Q: What are the target and the starting binder?

A: The target is a TPM domain-containing protein from unclassified Acidobacteriota, possibly just one domain of it: MIQLTCLAITLAALTTSAPPLLAQPRPIIQVAIDVQGVGPAASDAAAKLFGDIRKGLEAASDIQVISRADARRVVRVLVSAAGSVYGASLIVTERYDRETLMVLGIEDDDLAGRMMMLQIVNEHQGFAGTDLAEIGRRIVATLNDGVFAALRSIGKP

The binder is a nanobody, numbered sequentially rather than by an antibody scheme: QVQLVESGGGLVQAGGSLRLSCVVSGSVSGRNIIGWYRQAPGKQRELVAAISSGGIINYVDSVKGRFTISKDNAKKTVYLQMNSLKPEDTADYFCNLKVLGPLLADVWGQGTQVTVSS

The predicted pose of the binder on its target:
Amino acid sequence: MIQLTCLAITLAALTTSAPPLLAQPRPIIQVAIDVQGVGPAASDAAAKLFGDIRKGLEAASDIQVISRADARRVVRVLVSAAGSVYGASLIVTERYDRETLMVLGIEDDDLAGRMMMLQIVNEHQGFAGTDLAEIGRRIVATLNDGVFAALRSIGKP
Amino acid sequence: QVQLVESGGGLVQAGGSLRLSCVVSGSVSGRNIIGWYRQAPGKQRELVAAISSGGIINYVDSVKGRFTISKDNAKKTVYLQMNSLKPEDTADYFCNLKVLGPLLADVWGQGTQVTVSS
């Protein structure tokens, strides 16, 4: 009885592929925060709300709060206070930067300057209540569920 | 979800040619701009060429006449044909997508190295 010891030719594993291209890290969302009180009665509320919103946004590793002068995206909040009742309006605005206008073929400096002053509104919502900390949490939640969710979905694999 | 993947970089002698590709995966709707940027060591990233969804094309002066940007919508690919390469063109080349609203966003690729030897 002839025993066929045919060692199977081991084909070189075709699994020695180059490492997969790493997905680009999710882009950092850069924003400025602008909270203003309506009159002196809302000054303390505006300061607290600014701190609460900043802390809430910076809890996410993909958000960087930057100066208003450097930001093209601004979280704008106007807060009012009447006794123990607060009202707040949230607007998120964006503007084109000069580079974007240049690549669009807008070469006239005066026109480009005027276009960079235009504000694009991406979020607009009102809040009211007696608990300012809760209003702050609701603003952060609205941003995370709205504008920031949309931005995050653009950069996801 | 949008990703950009560059390819086509490498080592080439001065006077040579390379063609970079930027493949766009995912859905991009609305007005946008796809551009090529480059960054040499120790320098700021600079625009090289861009093509808008409306067909507007721009080049930085130093590459005009030598580089050509084009797109193939069926392949979701933007090309940069680089001719008459010079050592000063040596850089990492990055593809960029600008989404032009109502939500403004930038997406970047990871880059492809171009090295032009003397």

All structures and binding effects here are computed and would need experimental confirmation.

Q: Where does the nanobody sit?

A: Its CDR1, CDR2 and framework cover a target helix carrying E99, V103 and L104. CDR3 reaches the target's R72, R73, E94 and Y96, and a second helix carrying A150, L151 and I154. Every mutation is in the binder and is judged against the parent sequence, meaning the best design so far.

Q: What is the expected effect of R31->T?

A: It is expected to diminish binding. R31, in CDR1, only grazes target Y96, yet the shorter, uncharged threonine leaves no reliable pose. That faint contact does not explain the loss.

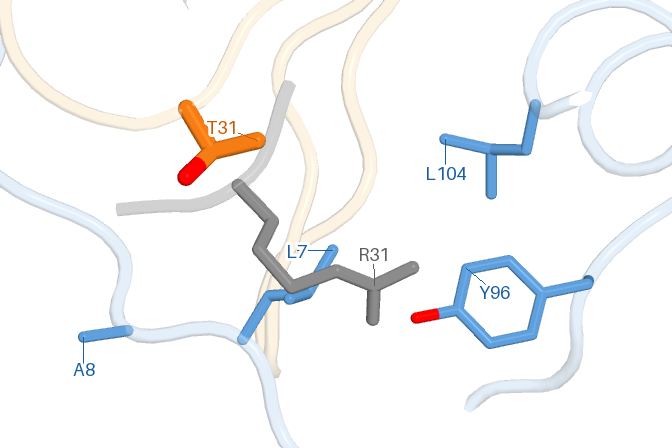
R31->T near target Y96 and L104, with the old side chain gray, the new one orange and target residues blue. Throughout, dashed lines are the polar contacts of just the one model drawn; the text counts only contacts that most of the models share.

Q: Is A50->T/L100->F worse at binding than the parent sequence?

A: Yes, it is predicted to be worse, with an uncertain pose. In the parent, CDR2's A50 rests on target V103, while CDR3's L100 touches target L104 and hydrogen-bonds to Y96 through its backbone. Both replacements are bigger, so either might crowd the helix.

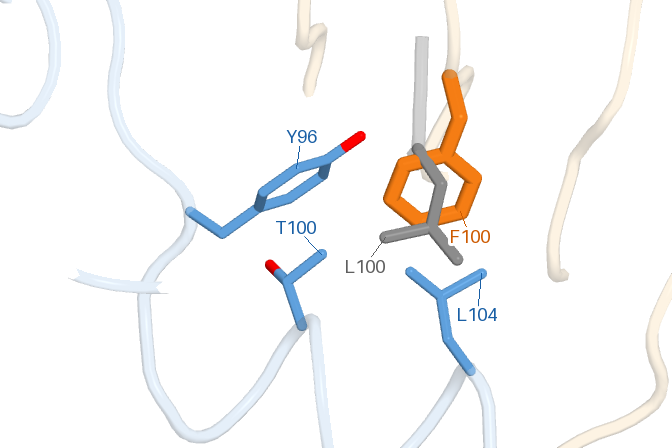
L100->F beside target Y96, T100 and L104.

Q: True or false: I33->G binds about as well as the parent sequence?

A: False; it is predicted to bind better and becomes the parent sequence. I33, in CDR1, lies against target V103 and L104, which glycine scarcely reaches. The pose shifts, and binder R31 gains a hydrogen bond to the target's L104 backbone and contact with I106. Binder K98 loses its salt bridge to E99, and N58 and L100 lose hydrogen bonds. Removing bulk may let the nanobody settle more comfortably.

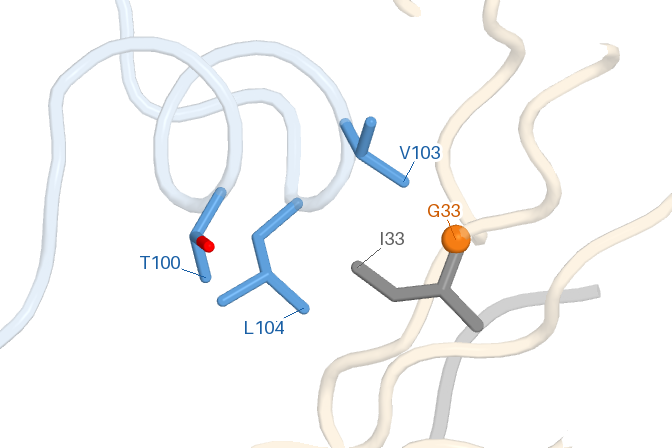
I33->G facing target T100, V103 and L104.

Q: What should R31->P/G33->R do?

A: It is expected to diminish binding greatly, and no dependable pose emerges. Proline cannot supply R31's hydrogen bond to target L104, and arginine puts bulk and charge beside hydrophobic V103. Either could be responsible.

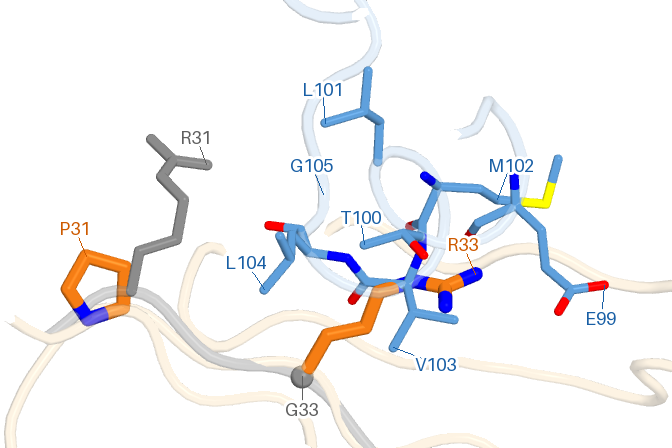
R31->P/G33->R, laid onto the parent's pose, along target E99 to G105.

Q: Does G33->D/D106->N bind worse than the parent sequence?

A: Yes, far worse in the prediction, with no clear placement. Aspartate brings charge toward target V103 and L104, while asparagine removes the charge behind CDR3 D106's salt bridge to target R72. Their effects cannot be separated.

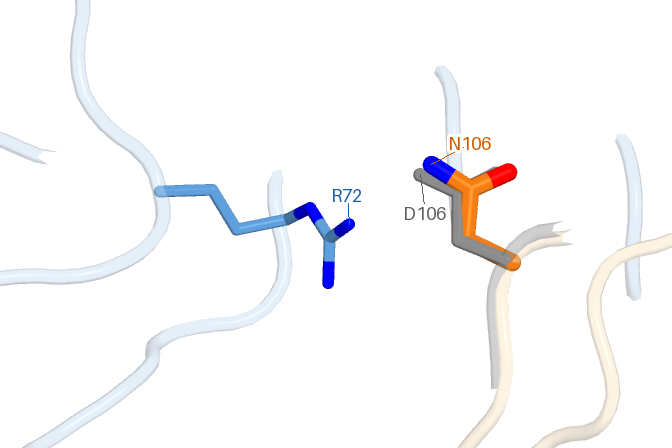
D106->N, laid onto the parent's pose, near target R72.

Q: S52->A and the parent sequence bind about equally. True or false?

A: True, as modelled, so the parent sequence stays. Both side chains at this CDR2 position touch target L104, and binder R31 now leans on it too. The serine hydroxyl appears dispensable.

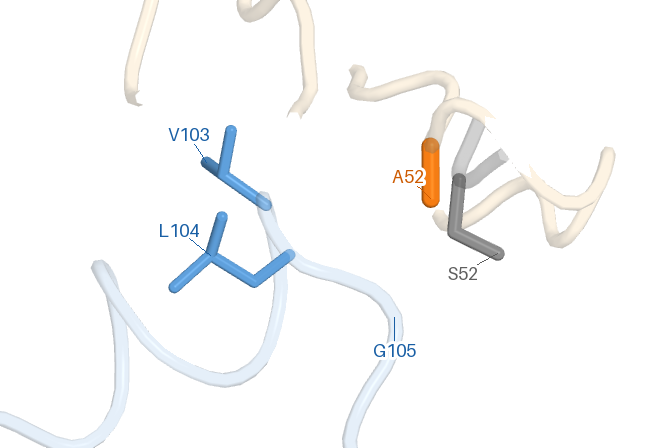
S52->A beside target V103, L104 and G105.

Q: What effect is expected from G33->I/P102->R?

A: Much weaker predicted binding, without a trustworthy pose. Isoleucine restores the bulk facing target V103 and L104. Arginine replaces a CDR3 proline that only brushes target E94, I120 and N122. This pair alone cannot show which matters.

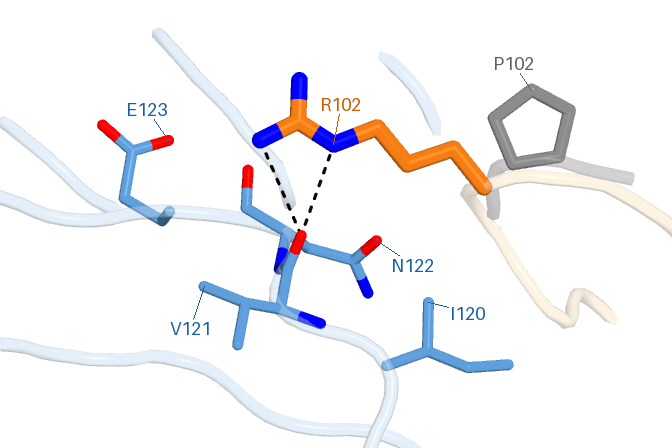
P102->R near target I120, N122 and E123.

Q: Is N58->H/P102->R a worse binder than the parent sequence?

A: No, it is predicted to be better, and both mutations carry forward. In CDR2, H58 touches target M102 just as asparagine does. R102 adds a hydrogen bond to the target's N122 backbone, though neither mutation is isolated. Since R102 is tolerated here, isoleucine at 33 is the likelier problem in the previous candidate.

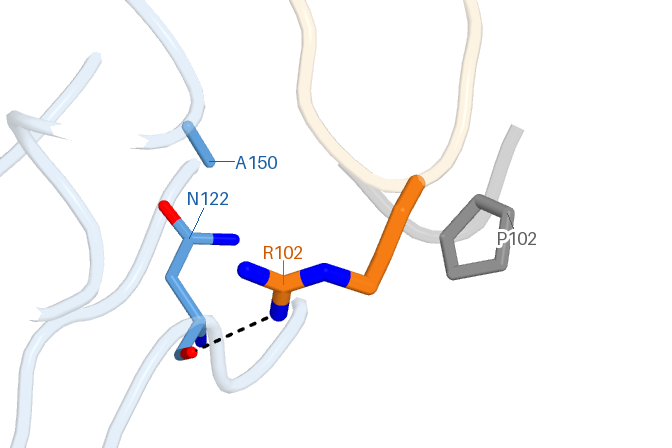
P102->R near target N122 and A150.

Q: True or false: G33->V/L104->K matches the parent sequence?

A: False; predicted binding is far worse and the pose unreliable. The binder's L104, in CDR3, lies against target Y96 and T100, with backbone hydrogen bonds to R73 and E94. Lysine brings positive charge near the target's arginines, and valine refills the space at 33. Both are plausible causes.

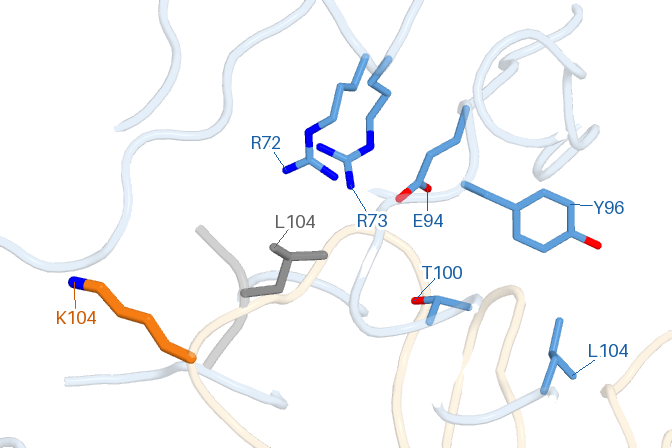
L104->K among target R72, R73, E94, Y96 and T100.

Q: How is L103->V expected to affect binding?

A: It is expected to diminish it. CDR3's L103 contacts target N122, V147, A150 and L151, whereas valine keeps only N122, probably being too short to reach the hydrophobic helix. The pose shifts, and binder G101 gains a hydrogen bond to Y96, but V2, R102 and L104 each lose one.

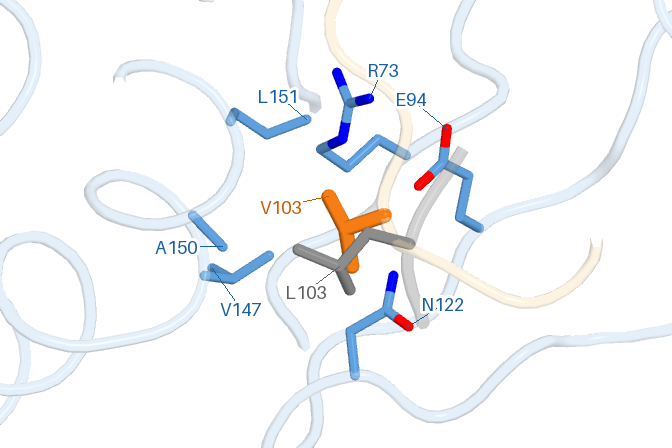
L103->V near target N122, V147, A150 and L151.

Q: Is L104->Y worse than the parent sequence?

A: Yes, the prediction is worse. Tyrosine lies against target R72 and keeps the backbone bond to R73, but gives up the bond to E94 and the contacts with Y96 and T100. The binder shifts, gaining hydrogen bonds at R31 and G101 while losing R102's and the contact of A105 with target I154. The ring seems to fit leucine's place poorly.

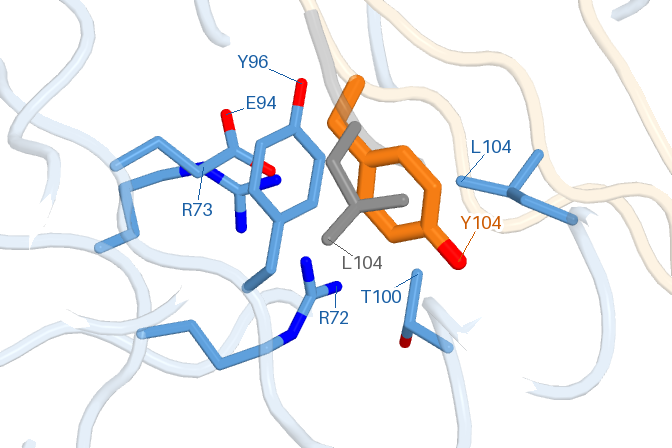
L104->Y among target R72, R73, E94, Y96 and T100.

Q: L103->Y binds about as well as the parent sequence. True or false?

A: True, by prediction, and it is not adopted. Tyrosine retains target N122, V147 and A150 but loses L151. It hydrogen-bonds to the N122 backbone while binder R102 ceases to, and binder G109 gains a bond to target R26. Unlike valine, it reaches the helix, which may explain the even trade.

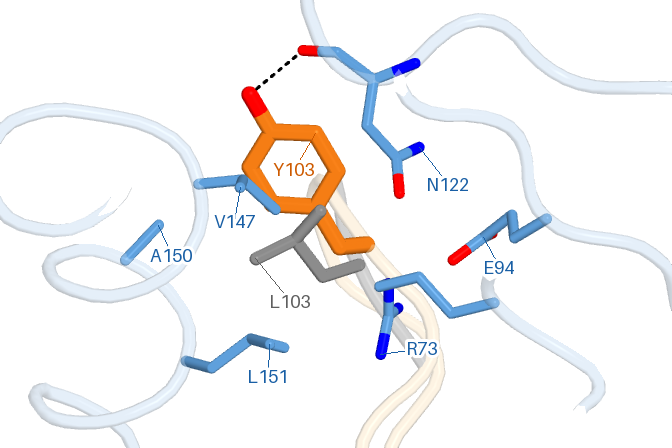
L103->Y near target N122, V147, A150 and L151.

Q: What is the expected effect of L100->S?

A: It is expected to enhance binding and joins the parent sequence. Leucine only rests against target Y96 and L104. Serine keeps the L104 contact and hydrogen-bonds to Y96, while binder Q1 gains contact with target K156. A small hydroxyl side chain seems a good partner for this tyrosine.

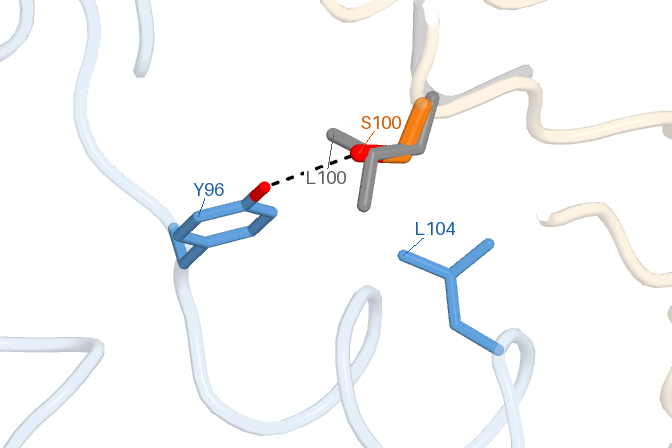
L100->S beside target Y96 and L104.

Q: Does I51->H/L103->Y bind worse than the parent sequence?

A: Yes, it is predicted to. CDR2 position 51 hardly meets target V103 with either residue. Y103 again loses target L151, now without bonding to N122. Its earlier neutrality casts suspicion on H51, but the parent sequence has since changed, so the cause is unsettled.

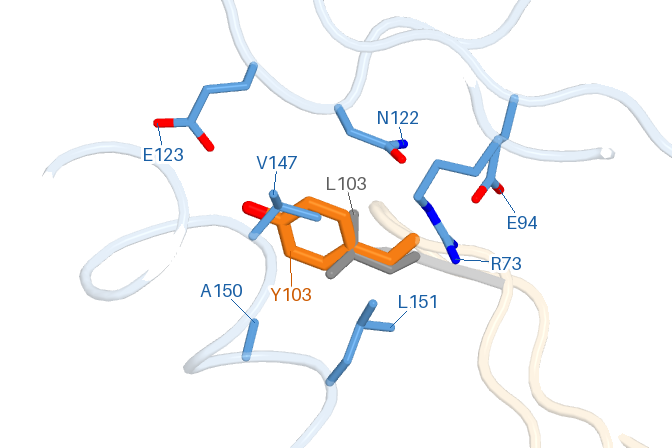
L103->Y near target N122, V147, A150 and L151.

Q: True or false: R31->E/L104->P is equivalent to the parent sequence?

A: False; it is modelled as far worse. Glutamate loses R31's hydrogen bond to target L104. Proline, which lacks a backbone NH, loses the bonds to target R73 and E94 and touches L151 instead. The pose shifts, and binder Q1 and V2 lose their hydrogen bonds to R152 and I154. Either mutation could drive this.

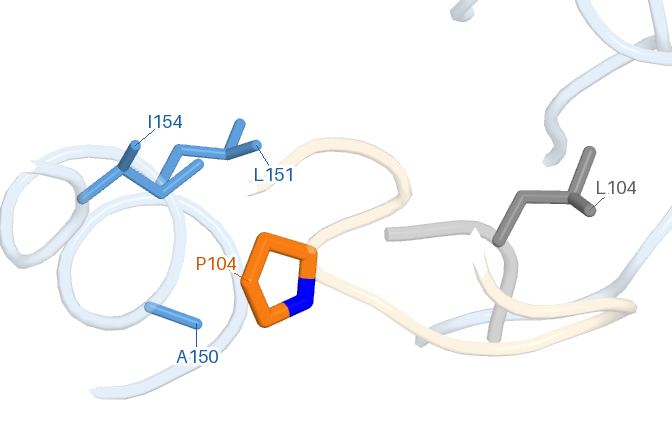
L104->P, with the old binder laid onto the new pose, near target A150, L151 and I154.

Q: What should I34->F do to binding?

A: It is expected to have essentially no effect, so I34 stays. Both residues at this CDR1 position only skim target V103, leaving the ring little to contribute.

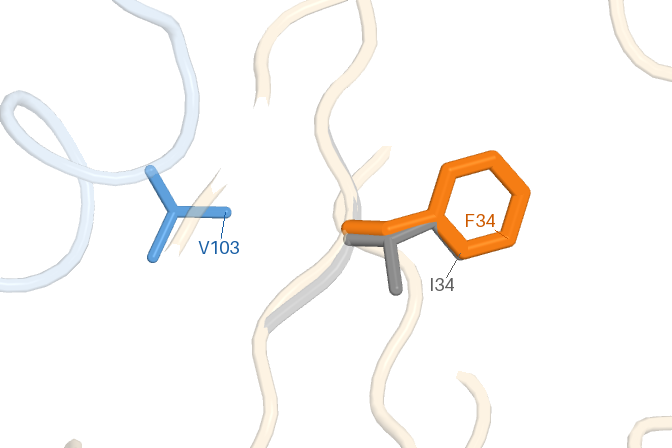
I34->F near target V103.

Q: Is H58->R/L104->Q worse than the parent sequence?

A: Yes, far worse by prediction. R58 exchanges contact with target M102 for a hydrogen bond to the I106 backbone. Polar Q104 merely brushes target E94 and I120, losing leucine's packing and backbone bonds. The pose shifts, again breaking the bonds from binder Q1 and V2. Losing leucine is a plausible cause, though not isolated here.

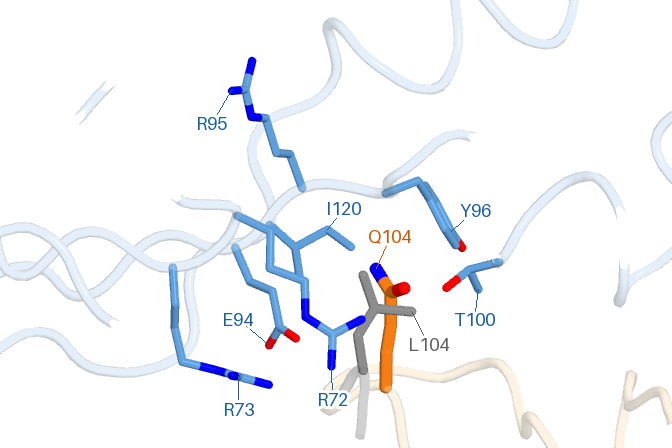
L104->Q among target R72, R73, E94, Y96 and I120.

Q: Which design is best overall?

A: I33->G/N58->H/L100->S/P102->R, which has a confidently modelled interface and is predicted to bind far better than the start: QVQLVESGGGLVQAGGSLRLSCVVSGSVSGRNGIGWYRQAPGKQRELVAAISSGGIIHYVDSVKGRFTISKDNAKKTVYLQMNSLKPEDTADYFCNLKVSGRLLADVWGQGTQVTVSS

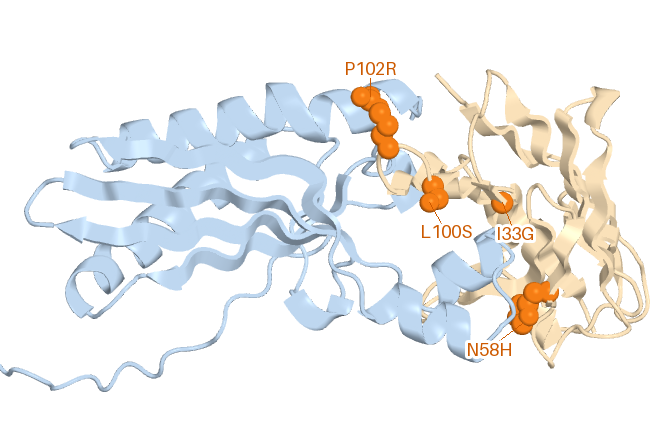
The final complex, with the target pale blue, the binder pale orange and side chains that differ from the start as orange spheres.

Q: What does this target want from a binder?

A: The predictions favor a CDR3 anchored by two leucines. Binder L103 reaches target V147, A150 and L151; tyrosine can substitute in one setting, but valine falls short. Binder L104 lies against R72, E94 and Y96 and makes backbone bonds to R73 and E94, and every candidate replacing it fares worse.

Around target V103 and L104, they favor room: glycine at binder 33, small residues at 50 and 52, and serine at 100 to bond with Y96. They also support keeping R31 for the target's L104 backbone, D106 for R72, and the H58/R102 pair. In the framework, Y37 bonds to target E99, while Q1 and V2 hold the stretch from R152 to K156.

The predictions argue against refilling position 33, shortening 103, or putting aromatic, polar, charged or proline residues at 104, although much of that evidence comes from paired mutations.